Designing a nanobody against a Bradyrhizobium phage tail assembly chaperone

The target is the phage tail assembly chaperone protein (TAC) from Bradyrhizobium.

Target sequence: MQLATFALQLGDSDRTYVLRPTLRAAFHLHRKYGFAALYEAVREGSFTAIMDLITATSADVPIASMQSVLDAREQLLEFVLILSGARTSSTDKPVSGRPMPFDEYFAQLFQIGTGWLGWAPADVWDATISEILNAQQGRMAMLKAIFGSGRDDQEEGGLDSVRDKLNAIGDLNVHSLGAM

Starting nanobody, numbered sequentially: QVQLQESGGGLVQAGGSLRLSCAASERLDNLATVGWFRQGPGKEREFAAAIIRIFSPTYYADSVKGRFTISRDNDKNTVYLQMNSLKPDDTAVYYCAAHEGVSVTRLRSPNFYAYWGQGTQVTVSS

Here is the predicted structure of the unmutated complex.
Amino acid sequence: MQLATFALQLGDSDRTYVLRPTLRAAFHLHRKYGFAALYEAVREGSFTAIMDLITATSADVPIASMQSVLDAREQLLEFVLILSGARTSSTDKPVSGRPMPFDEYFAQLFQIGTGWLGWAPADVWDATISEILNAQQGRMAMLKAIFGSGRDDQEEGGLDSVRDKLNAIGDLNVHSLGAM
Amino acid sequence: QVQLQESGGGLVQAGGSLRLSCAASERLDNLATVGWFRQGPGKEREFAAAIIRIFSPTYYADSVKGRFTISRDNDKNTVYLQMNSLKPDDTAVYYCAAHEGVSVTRLRSPNFYAYWGQGTQVTVSS
Repeated sequence: MQLATFALQLGDSDRTYVLRPTLRAAFHLHRKYGFAALYEAVREGSFTAIMDLITATSADVPIASMQSVLDAREQLLEFVLILSGARTSSTDKPVSGRPMPFDEYFAQLFQIGTGWLGWAPADVWDATISEILNAQQGRMAMLKAIFGSGRDDQEEGGLDSVRDKLNAIGDLNVHSLGAM
Repeated sequence: QVQLQESGGGLVQAGGSLRLSCAASERLDNLATVGWFRQGPGKEREFAAAIIRIFSPTYYADSVKGRFTISRDNDKNTVYLQMNSLKPDDTAVYYCAAHEGVSVTRLRSPNFYAYWGQGTQVTVSS
């Protein structure tokens, strides 16, 4: 599943290291550095920042020369963008059209995971931002298929029209999530 | 469909400056990576500069680093390439290109970009 992991290739190793950009890692690294500062630290070759990034996101500690890690900086810069929630494909939809502080963004992701998706908190922390957003998109598509595949909202009849109006009152409560 | 329109090309003496503009038909907020490429006479299209929306990092080909500056102005829906200290070797058709997503490792490759402008001619006389 390419949605959940990032493959890091180091030049002095025939091994591919797998980095998992979990919500927990994103939250931790953002609180420690701020994503913009983390990005610049990695770009400038800070070995401490690079190793913090790798150790927060990988179960396997890489055994590699300092130079091979520094040579992989552009891979790691791309990974920082992914960790911050950037899309890497033109087919991915933006989550929101408006910028927001990262702390607010993390809170919304946690609410999506625990509230909308019904996942346990530990599962949300260990999920990637991409997994949470794709699961939300899948839940929205399922709800559209269930409720949108019924009778047309424009359809009208006498007693059925009254029921539709009462159901619309209930739908106002559901429509608070507009993205559904 | 995103459409990109370059402007600001022309004839300039060596040592001079030009500013190229790339106007987008969609809001720049939807174009996470914007780049400039150039194709000189008898040469392949080559990377010049790129900017990513998130954190606004910029990238430059070694041949233009320190002389060219890429920037974006979301209010004007436009990306700029400020070209200073121009040399005759900078003579080329300059193309604006964009992609809705990001890739640090691919942003120098023309094959990464989904949308292209028609190009604007820059000619630097000796």

All structures and binding effects described here are predicted by computer, not measured in a laboratory.

Does p.Ser103Asn compromise predicted binding relative to the starting nanobody, our first reference? The binder's Ser103, in CDR3, only grazes the target's Glu78. Yes, it compromises it badly. No reliable binding pose emerges, and so slight an original contact does not explain why.

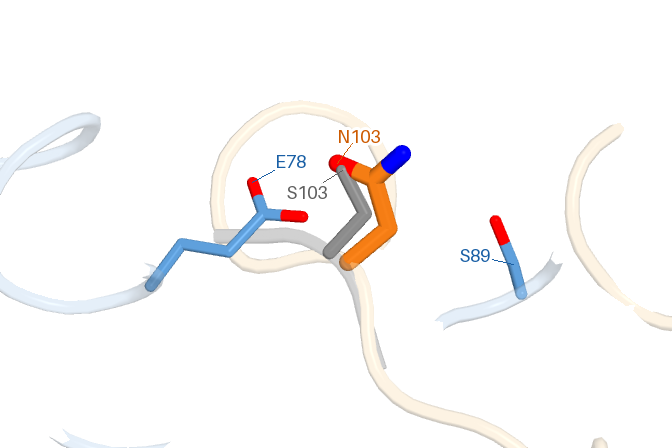
The p.Ser103Asn mutation near target Glu78 and Ser89, with the old side chain gray, the new one orange and target residues blue. Here and below, any dashes link polar atoms that lie close in one sampled model; a bond that most other predictions lack is treated as absent in the text.

May I ask whether p.Arg108Asn is bad news for modelled binding? Arg108, in CDR3, forms a salt bridge with the target's Glu74. Yes, it's very bad news, and the variant cannot be placed with confidence. Short, neutral asparagine cannot supply that charge pairing, which is probably part of the cost.

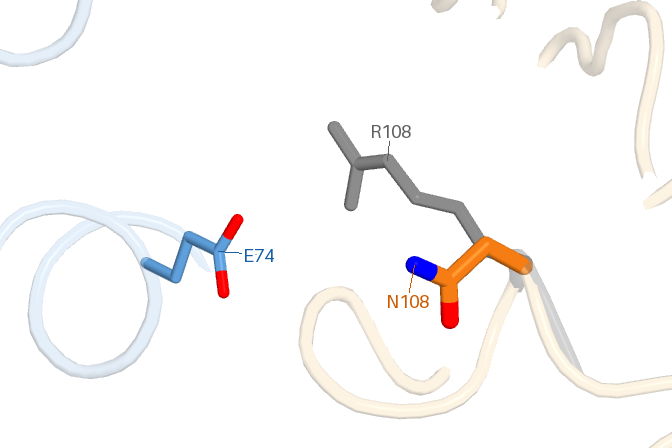
The p.Arg108Asn mutation beside target Glu74.

Keep or toss p.Ser103Lys, which replaces the serine that brushes the target's Glu78? Either, since predicted binding is about the same, and the reference stays. Lysine lies against Glu78 and forms a salt bridge with it, but the pose shifts too, perhaps offsetting the gain.

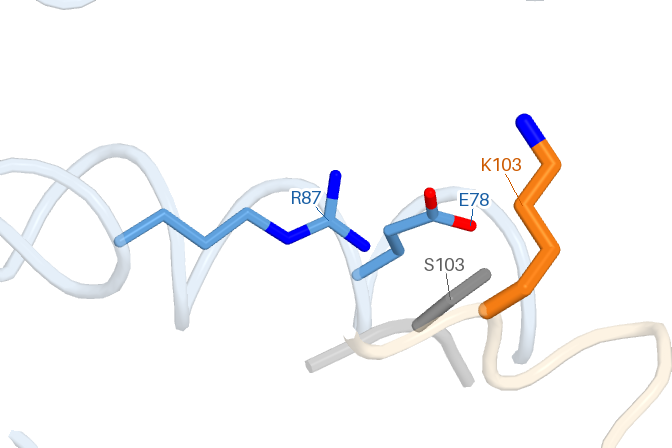
The p.Ser103Lys mutation with target Glu78 and Arg87.

For computed binding, is p.Pro57Phe an upgrade or a downgrade? Pro57, in CDR2, rests against the target's Tyr39. It is a large downgrade, with no trustworthy pose. A bulky aromatic ring may not fit where the compact proline sits, and the loop also loses proline's stiffness.

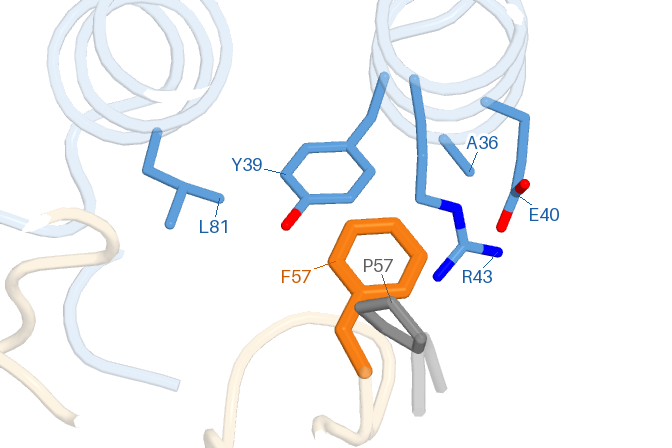
The p.Pro57Phe mutation among target Ala36, Tyr39, Glu40, Arg43 and Leu81.

Suppose someone swapped in p.Pro57Ala, p.Val104Ile and p.Thr105Pro together. Would that be an upgrade? Pro57 touches the target's Tyr39. In CDR3, Val104 nestles against target Glu74, Leu77 and Glu78, while Thr105 touches Glu74. Both hydrogen-bond to Glu78 through their backbones, and Thr105 adds a side-chain bond. No, it is a steep predicted downgrade, without a dependable pose. Proline has no backbone NH to offer Glu78, but this variant cannot separate the three effects.

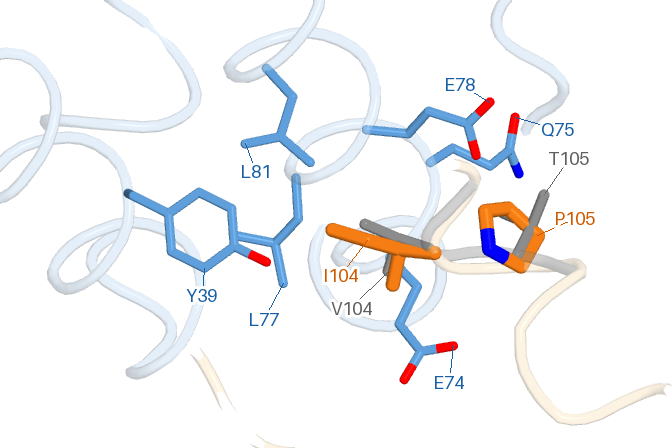
The p.Val104Ile and p.Thr105Pro mutations, laid onto the reference pose, with target Tyr39, Glu74, Gln75, Leu77, Glu78 and Leu81.

What's the binding verdict on p.Pro57Val, again at the proline that leans on the target's Tyr39? Unfavorable: binding is predicted to weaken. Valine still meets Tyr39, so the contacts leave the loss unexplained.

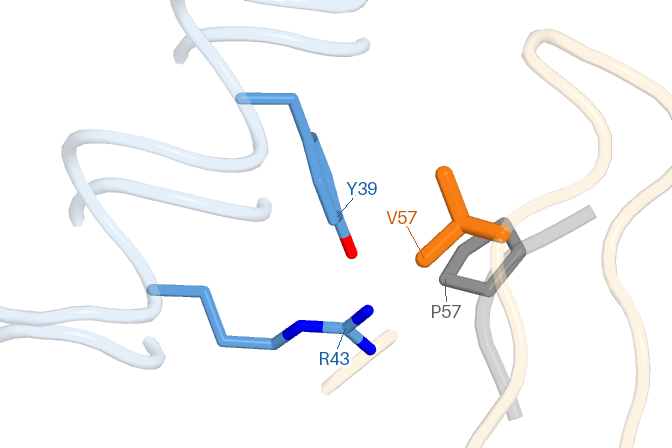
The p.Pro57Val mutation with target Tyr39 and Arg43.

Does p.Tyr59Trp compromise modelled binding? The binder's Tyr59, in CDR2, hydrogen-bonds to the target's Tyr39. Yes, severely, and no convincing pose remains. Tryptophan is larger and lacks the hydroxyl, so it probably cannot reproduce that bond in the same space.

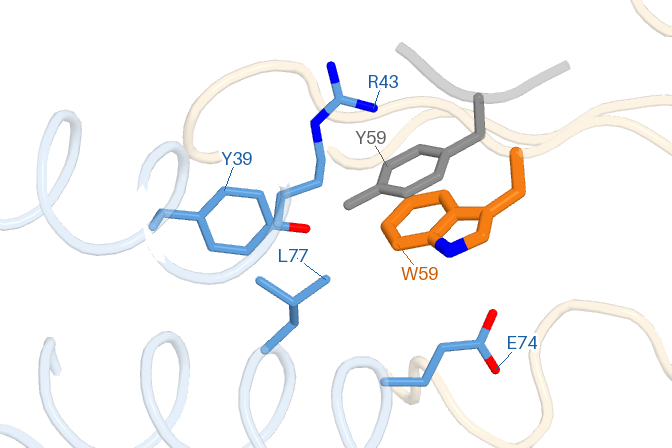
The p.Tyr59Trp mutation with target Tyr39, Arg43, Glu74 and Leu77.

Is p.Thr105Pro, on its own, bad news for predicted binding? Thr105 touches the target's Glu74 and holds Glu78 through both backbone and side chain. Yes, very bad news: the pose becomes uncertain. Proline can donate neither hydrogen bond and constrains the loop, a likely reason. This mutation alone could account for the earlier triple variant's result.

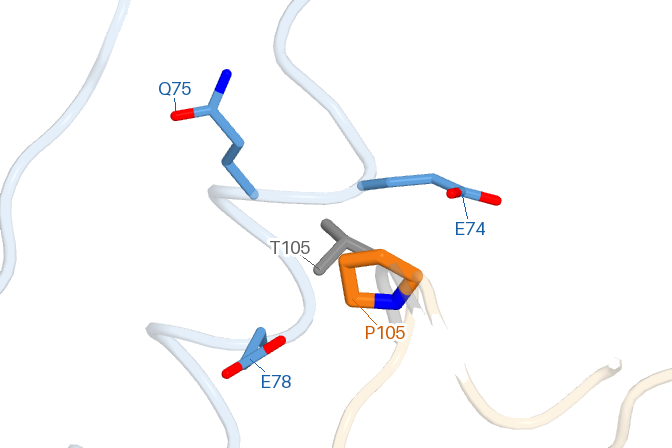
The p.Thr105Pro mutation with target Glu74, Gln75 and Glu78.

Should we keep or toss p.Pro57Ile, another substitute for the proline against the target's Tyr39? Either. Computed binding is essentially level, so the reference is unchanged. Isoleucine retains the Tyr39 contact, though the pose moves and the binder's Phe55 loses its own contact with that ring. Why isoleucine fares better than valine is unclear.

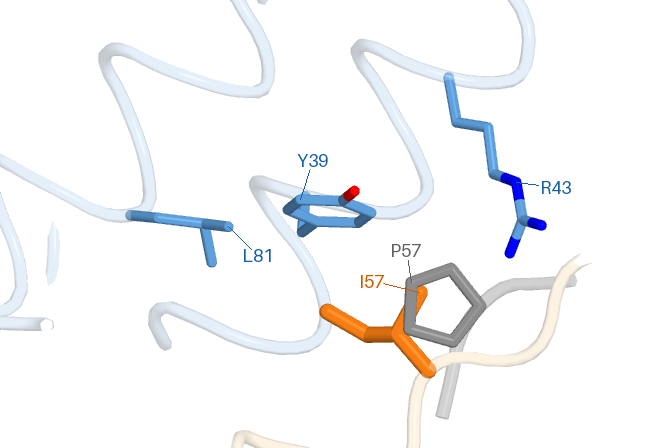
The p.Pro57Ile mutation with target Tyr39, Arg43 and Leu81.

Is the combination of p.Phe55Leu, p.Gly101Lys and p.Arg108Gly an upgrade or a downgrade? Phe55, in CDR2, sits among the target's Phe35, Ala36, Tyr39, Leu81 and Phe102. Gly101, in CDR3, skims target Arg87 and Thr88, and Arg108 pairs with Glu74. It is a predicted downgrade. In a shifted pose, Leu55 stays in the hydrophobic patch, trading Ala36 for Ser84, and Lys101 meets Thr88. The binder's Ile54 picks up target Ser84 and Gly85, while Gly108 makes no lasting contact. The missing ring and salt bridge are both suspects, though a pose evidently can survive without Arg108.

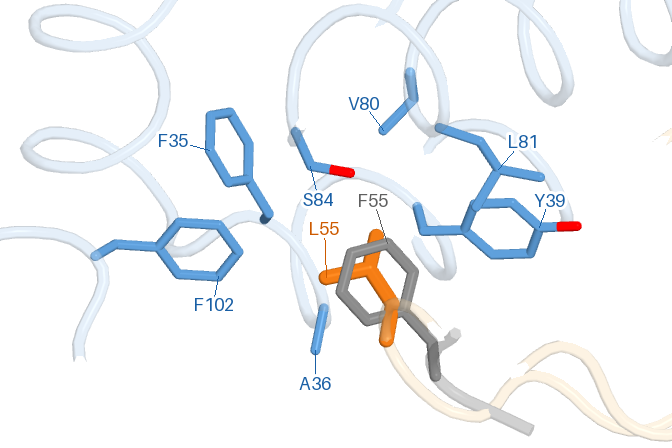
The p.Phe55Leu mutation among target Phe35, Ala36, Tyr39, Val80, Leu81, Ser84 and Phe102.

If p.Thr105His replaced the threonine that touches the target's Glu74 and bonds twice to Glu78, would that be an upgrade? No, modelled binding gets worse. Histidine hardly reaches either glutamate, and both hydrogen bonds disappear. Its rigid ring may sit poorly against this helix, drawing the backbone away.

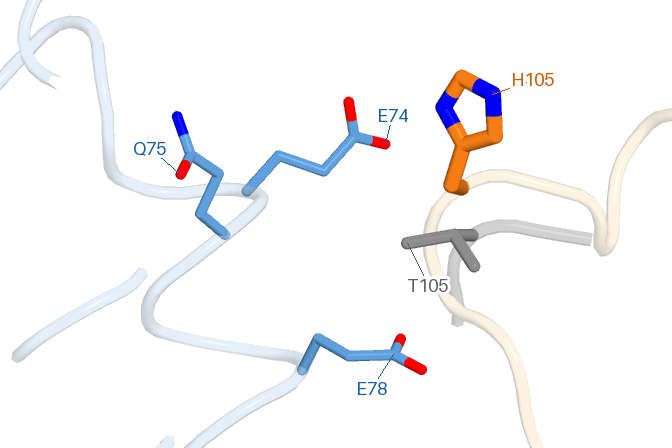
The p.Thr105His mutation with target Glu74, Gln75 and Glu78.

What's the verdict on p.Thr105Leu, at that same threonine between the target's Glu74 and Glu78? Favorable: predicted binding is stronger, and this variant becomes the reference. Leucine gives up the side-chain hydrogen bond but keeps the backbone one, and lies across Glu74, Gln75 and Glu78. These polar residues have hydrocarbon stems, and covering them seems to be worth more than threonine's hydroxyl.

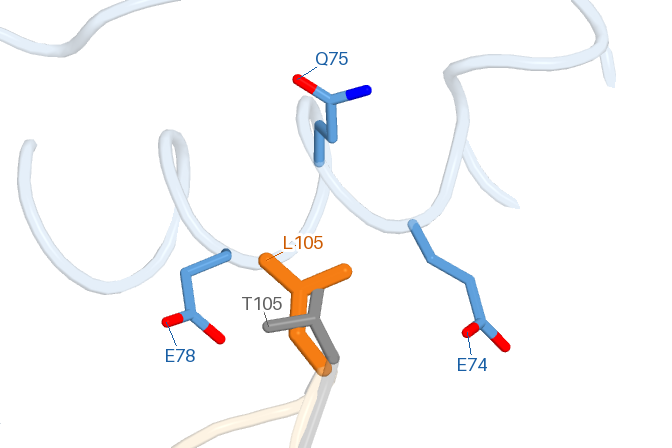
The p.Thr105Leu mutation with target Glu74, Gln75 and Glu78.

Does p.Ile52Leu compromise computed binding? In the current reference, Ile52 of CDR2 makes only glancing contact with the target's Tyr39 and Leu81. No, it's an improvement, and it is carried forward alongside Leu105. Leu52 touches the same pair just as lightly, and the binder's Ile54 loses its contact with Leu81, so the contacts do not account for the gain.

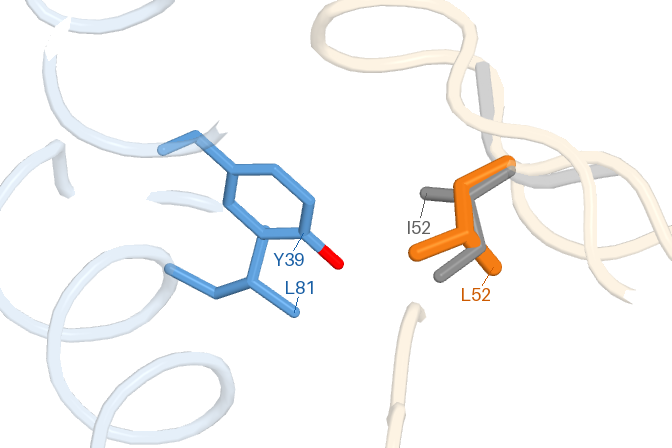
The p.Ile52Leu mutation with target Tyr39 and Leu81.

May I ask whether p.His99Asp, p.Val102Phe and p.Leu105Pro together are bad news? All lie in CDR3. His99 touches the target's Ser90, Val102 rests on Leu81 and bonds backbone to backbone with Arg87, and Leu105 covers Glu74, Gln75 and Glu78. Yes, predicted binding falls sharply. Phe102 spreads over target Glu78, Leu81, Ile82, Ala86 and Arg87 but loses the backbone bond. Asp99 has no steady partner, and Pro105 only skims the glutamates. The binder's Ile54 and Val104 gain packing, but its Glu100 loses a salt bridge to Arg87 and its Ser103 a hydrogen bond to Glu78. Proline is a likely contributor, given its earlier showing alone.

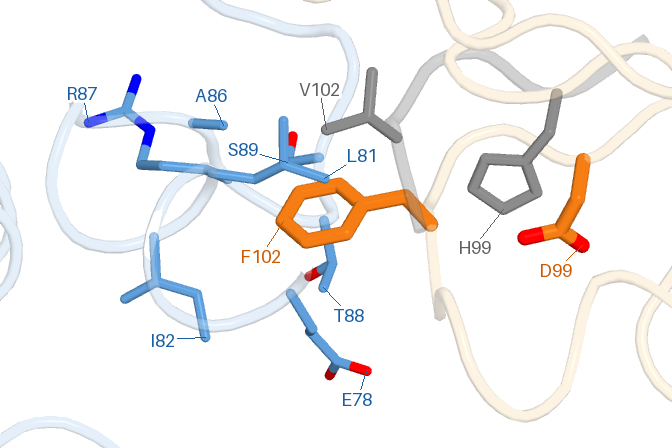
The p.Val102Phe and p.His99Asp mutations with target Glu78, Leu81, Ile82, Ala86, Arg87, Thr88 and Ser89.

Keep or toss the trio p.Arg53Met, p.His99Ala and p.Gly101Glu? Arg53, in CDR2, brushes the target's Val95, Gly178 and Ala179. His99 touches target Ser90, and Gly101 grazes Arg87, Thr88 and Ser89. Keep: modelled binding improves, and all three join the reference. Glu101 settles against Thr88, while Met53 and Ala99 make no consistent target contact. The new packing may help, as may shedding a positive charge, but no single mutation can be credited.

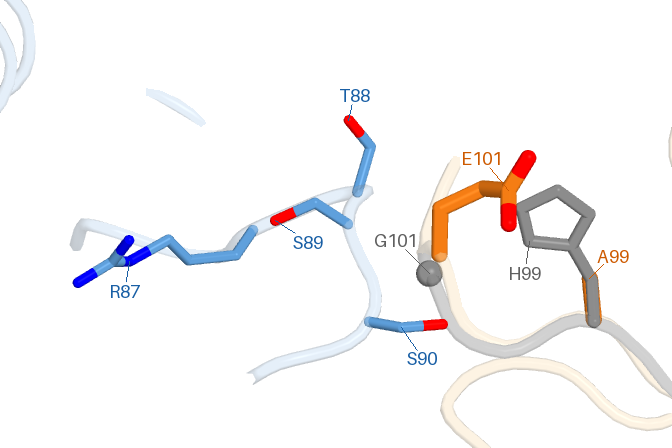
The p.Gly101Glu and p.His99Ala mutations with target Arg87, Thr88, Ser89 and Ser90.

Do p.Pro57Thr, p.Tyr59Phe and p.Leu105Lys add up to an upgrade or a downgrade? Pro57 and Tyr59 both engage the target's Tyr39, by packing and by a hydrogen bond, and Leu105 spans Glu74, Gln75 and Glu78. The prediction is a large downgrade, with no credible pose. Phenylalanine lacks the bonding hydroxyl and threonine lacks proline's rigidity, so the hold on Tyr39 may suffer twice. Lysine's own effect cannot be separated out.

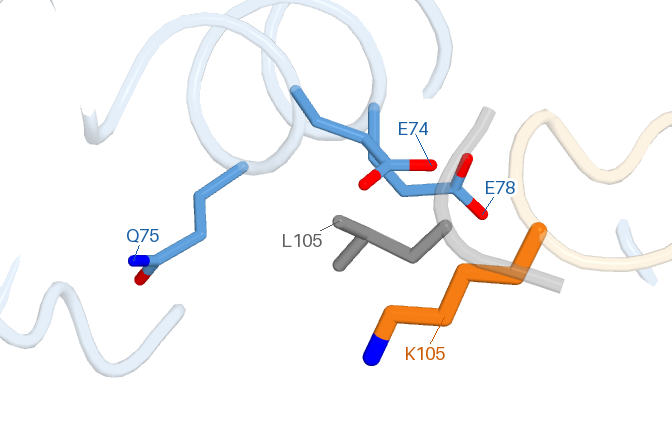
The p.Leu105Lys mutation with target Glu74, Gln75 and Glu78.

Suppose p.Thr58Tyr, p.Val102Asn and p.Leu105Asp went in together. Would that be an upgrade? The backbone of Thr58, in CDR2, bonds to the target's Arg43, Val102 rests on Leu81, and Leu105 lies along Glu74, Gln75 and Glu78. No, computed binding is far weaker. Tyr58 preserves the Arg43 bond. Asn102 leaves Leu81 and hydrogen-bonds to the backbone of Arg87, while Asp105 puts a negative charge close to Glu74. The binder's Asp29 and Ile54 gain contacts, but its Ser103 loses Glu78 and its Val104 loses packing on Tyr39 and Glu74. Charge repulsion and lost hydrophobic contact are plausible causes, though neither is isolated.

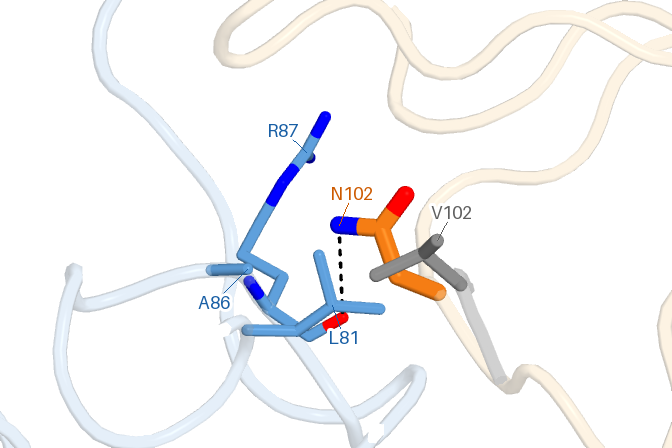
The p.Val102Asn mutation with target Leu81, Ala86 and Arg87.

What's the binding verdict on p.Ser103Phe? In this reference, Ser103 hydrogen-bonds to the target's Glu78. Strongly unfavorable: predicted binding drops a long way, and no pose is reliable. Phenylalanine cannot make that bond. Yet polar asparagine also fares poorly here while long lysine is tolerated, so neither polarity nor size alone explains this position.

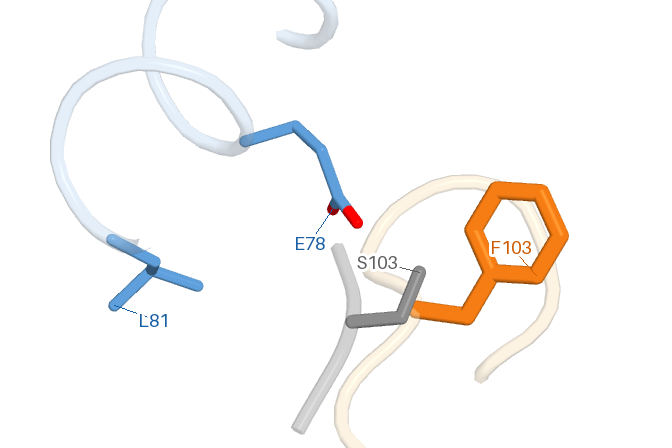
The p.Ser103Phe mutation with target Glu78 and Leu81.

The best design overall carries p.Ile52Leu, p.Arg53Met, p.His99Ala, p.Gly101Glu and p.Thr105Leu. It is predicted to bind far better than the starting nanobody, with a confidently modelled interface.

Final sequence: QVQLQESGGGLVQAGGSLRLSCAASERLDNLATVGWFRQGPGKEREFAAAILMIFSPTYYADSVKGRFTISRDNDKNTVYLQMNSLKPDDTAVYYCAAAEEVSVLRLRSPNFYAYWGQGTQVTVSS

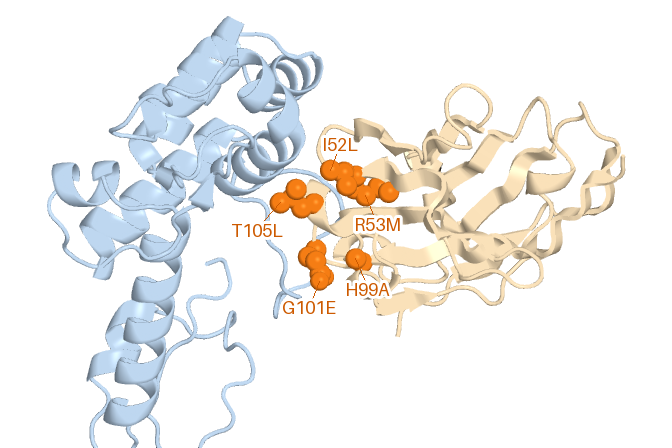
The final complex, with the target pale blue, the binder pale orange and the side chains that differ from the start as orange spheres.

So what does this target want? In CDR2, the predictions favor keeping the aromatic Phe55 in the hydrophobic patch formed by target Phe35, Ala36, Tyr39, Leu81 and Phe102. They favor Pro57 against target Tyr39, with isoleucine the only tested equal, and Tyr59 hydrogen-bonded to the same residue. Position 58 holds target Arg43 through its backbone. Leucine is preferred at 52, for reasons that remain unclear.

In CDR3, the predictions favor aliphatic side chains at 102, 104 and 105. Val102 rests on target Leu81, Val104 on Tyr39, Glu74 and Leu77, and Leu105 on Glu74, Gln75 and Glu78. Target Glu78 takes hydrogen bonds from Ser103 and from the backbones of 104 and 105, while Arg108 supplies a positive partner for Glu74. Glu101, against target Thr88, is supported only as a set with Met53 and Ala99.

The predictions argue against phenylalanine or valine at 57, tryptophan at 59, asparagine or phenylalanine at 103, proline or histidine at 105, and asparagine at 108. More tentatively, they discourage a negative charge at 105, next to the target's glutamates.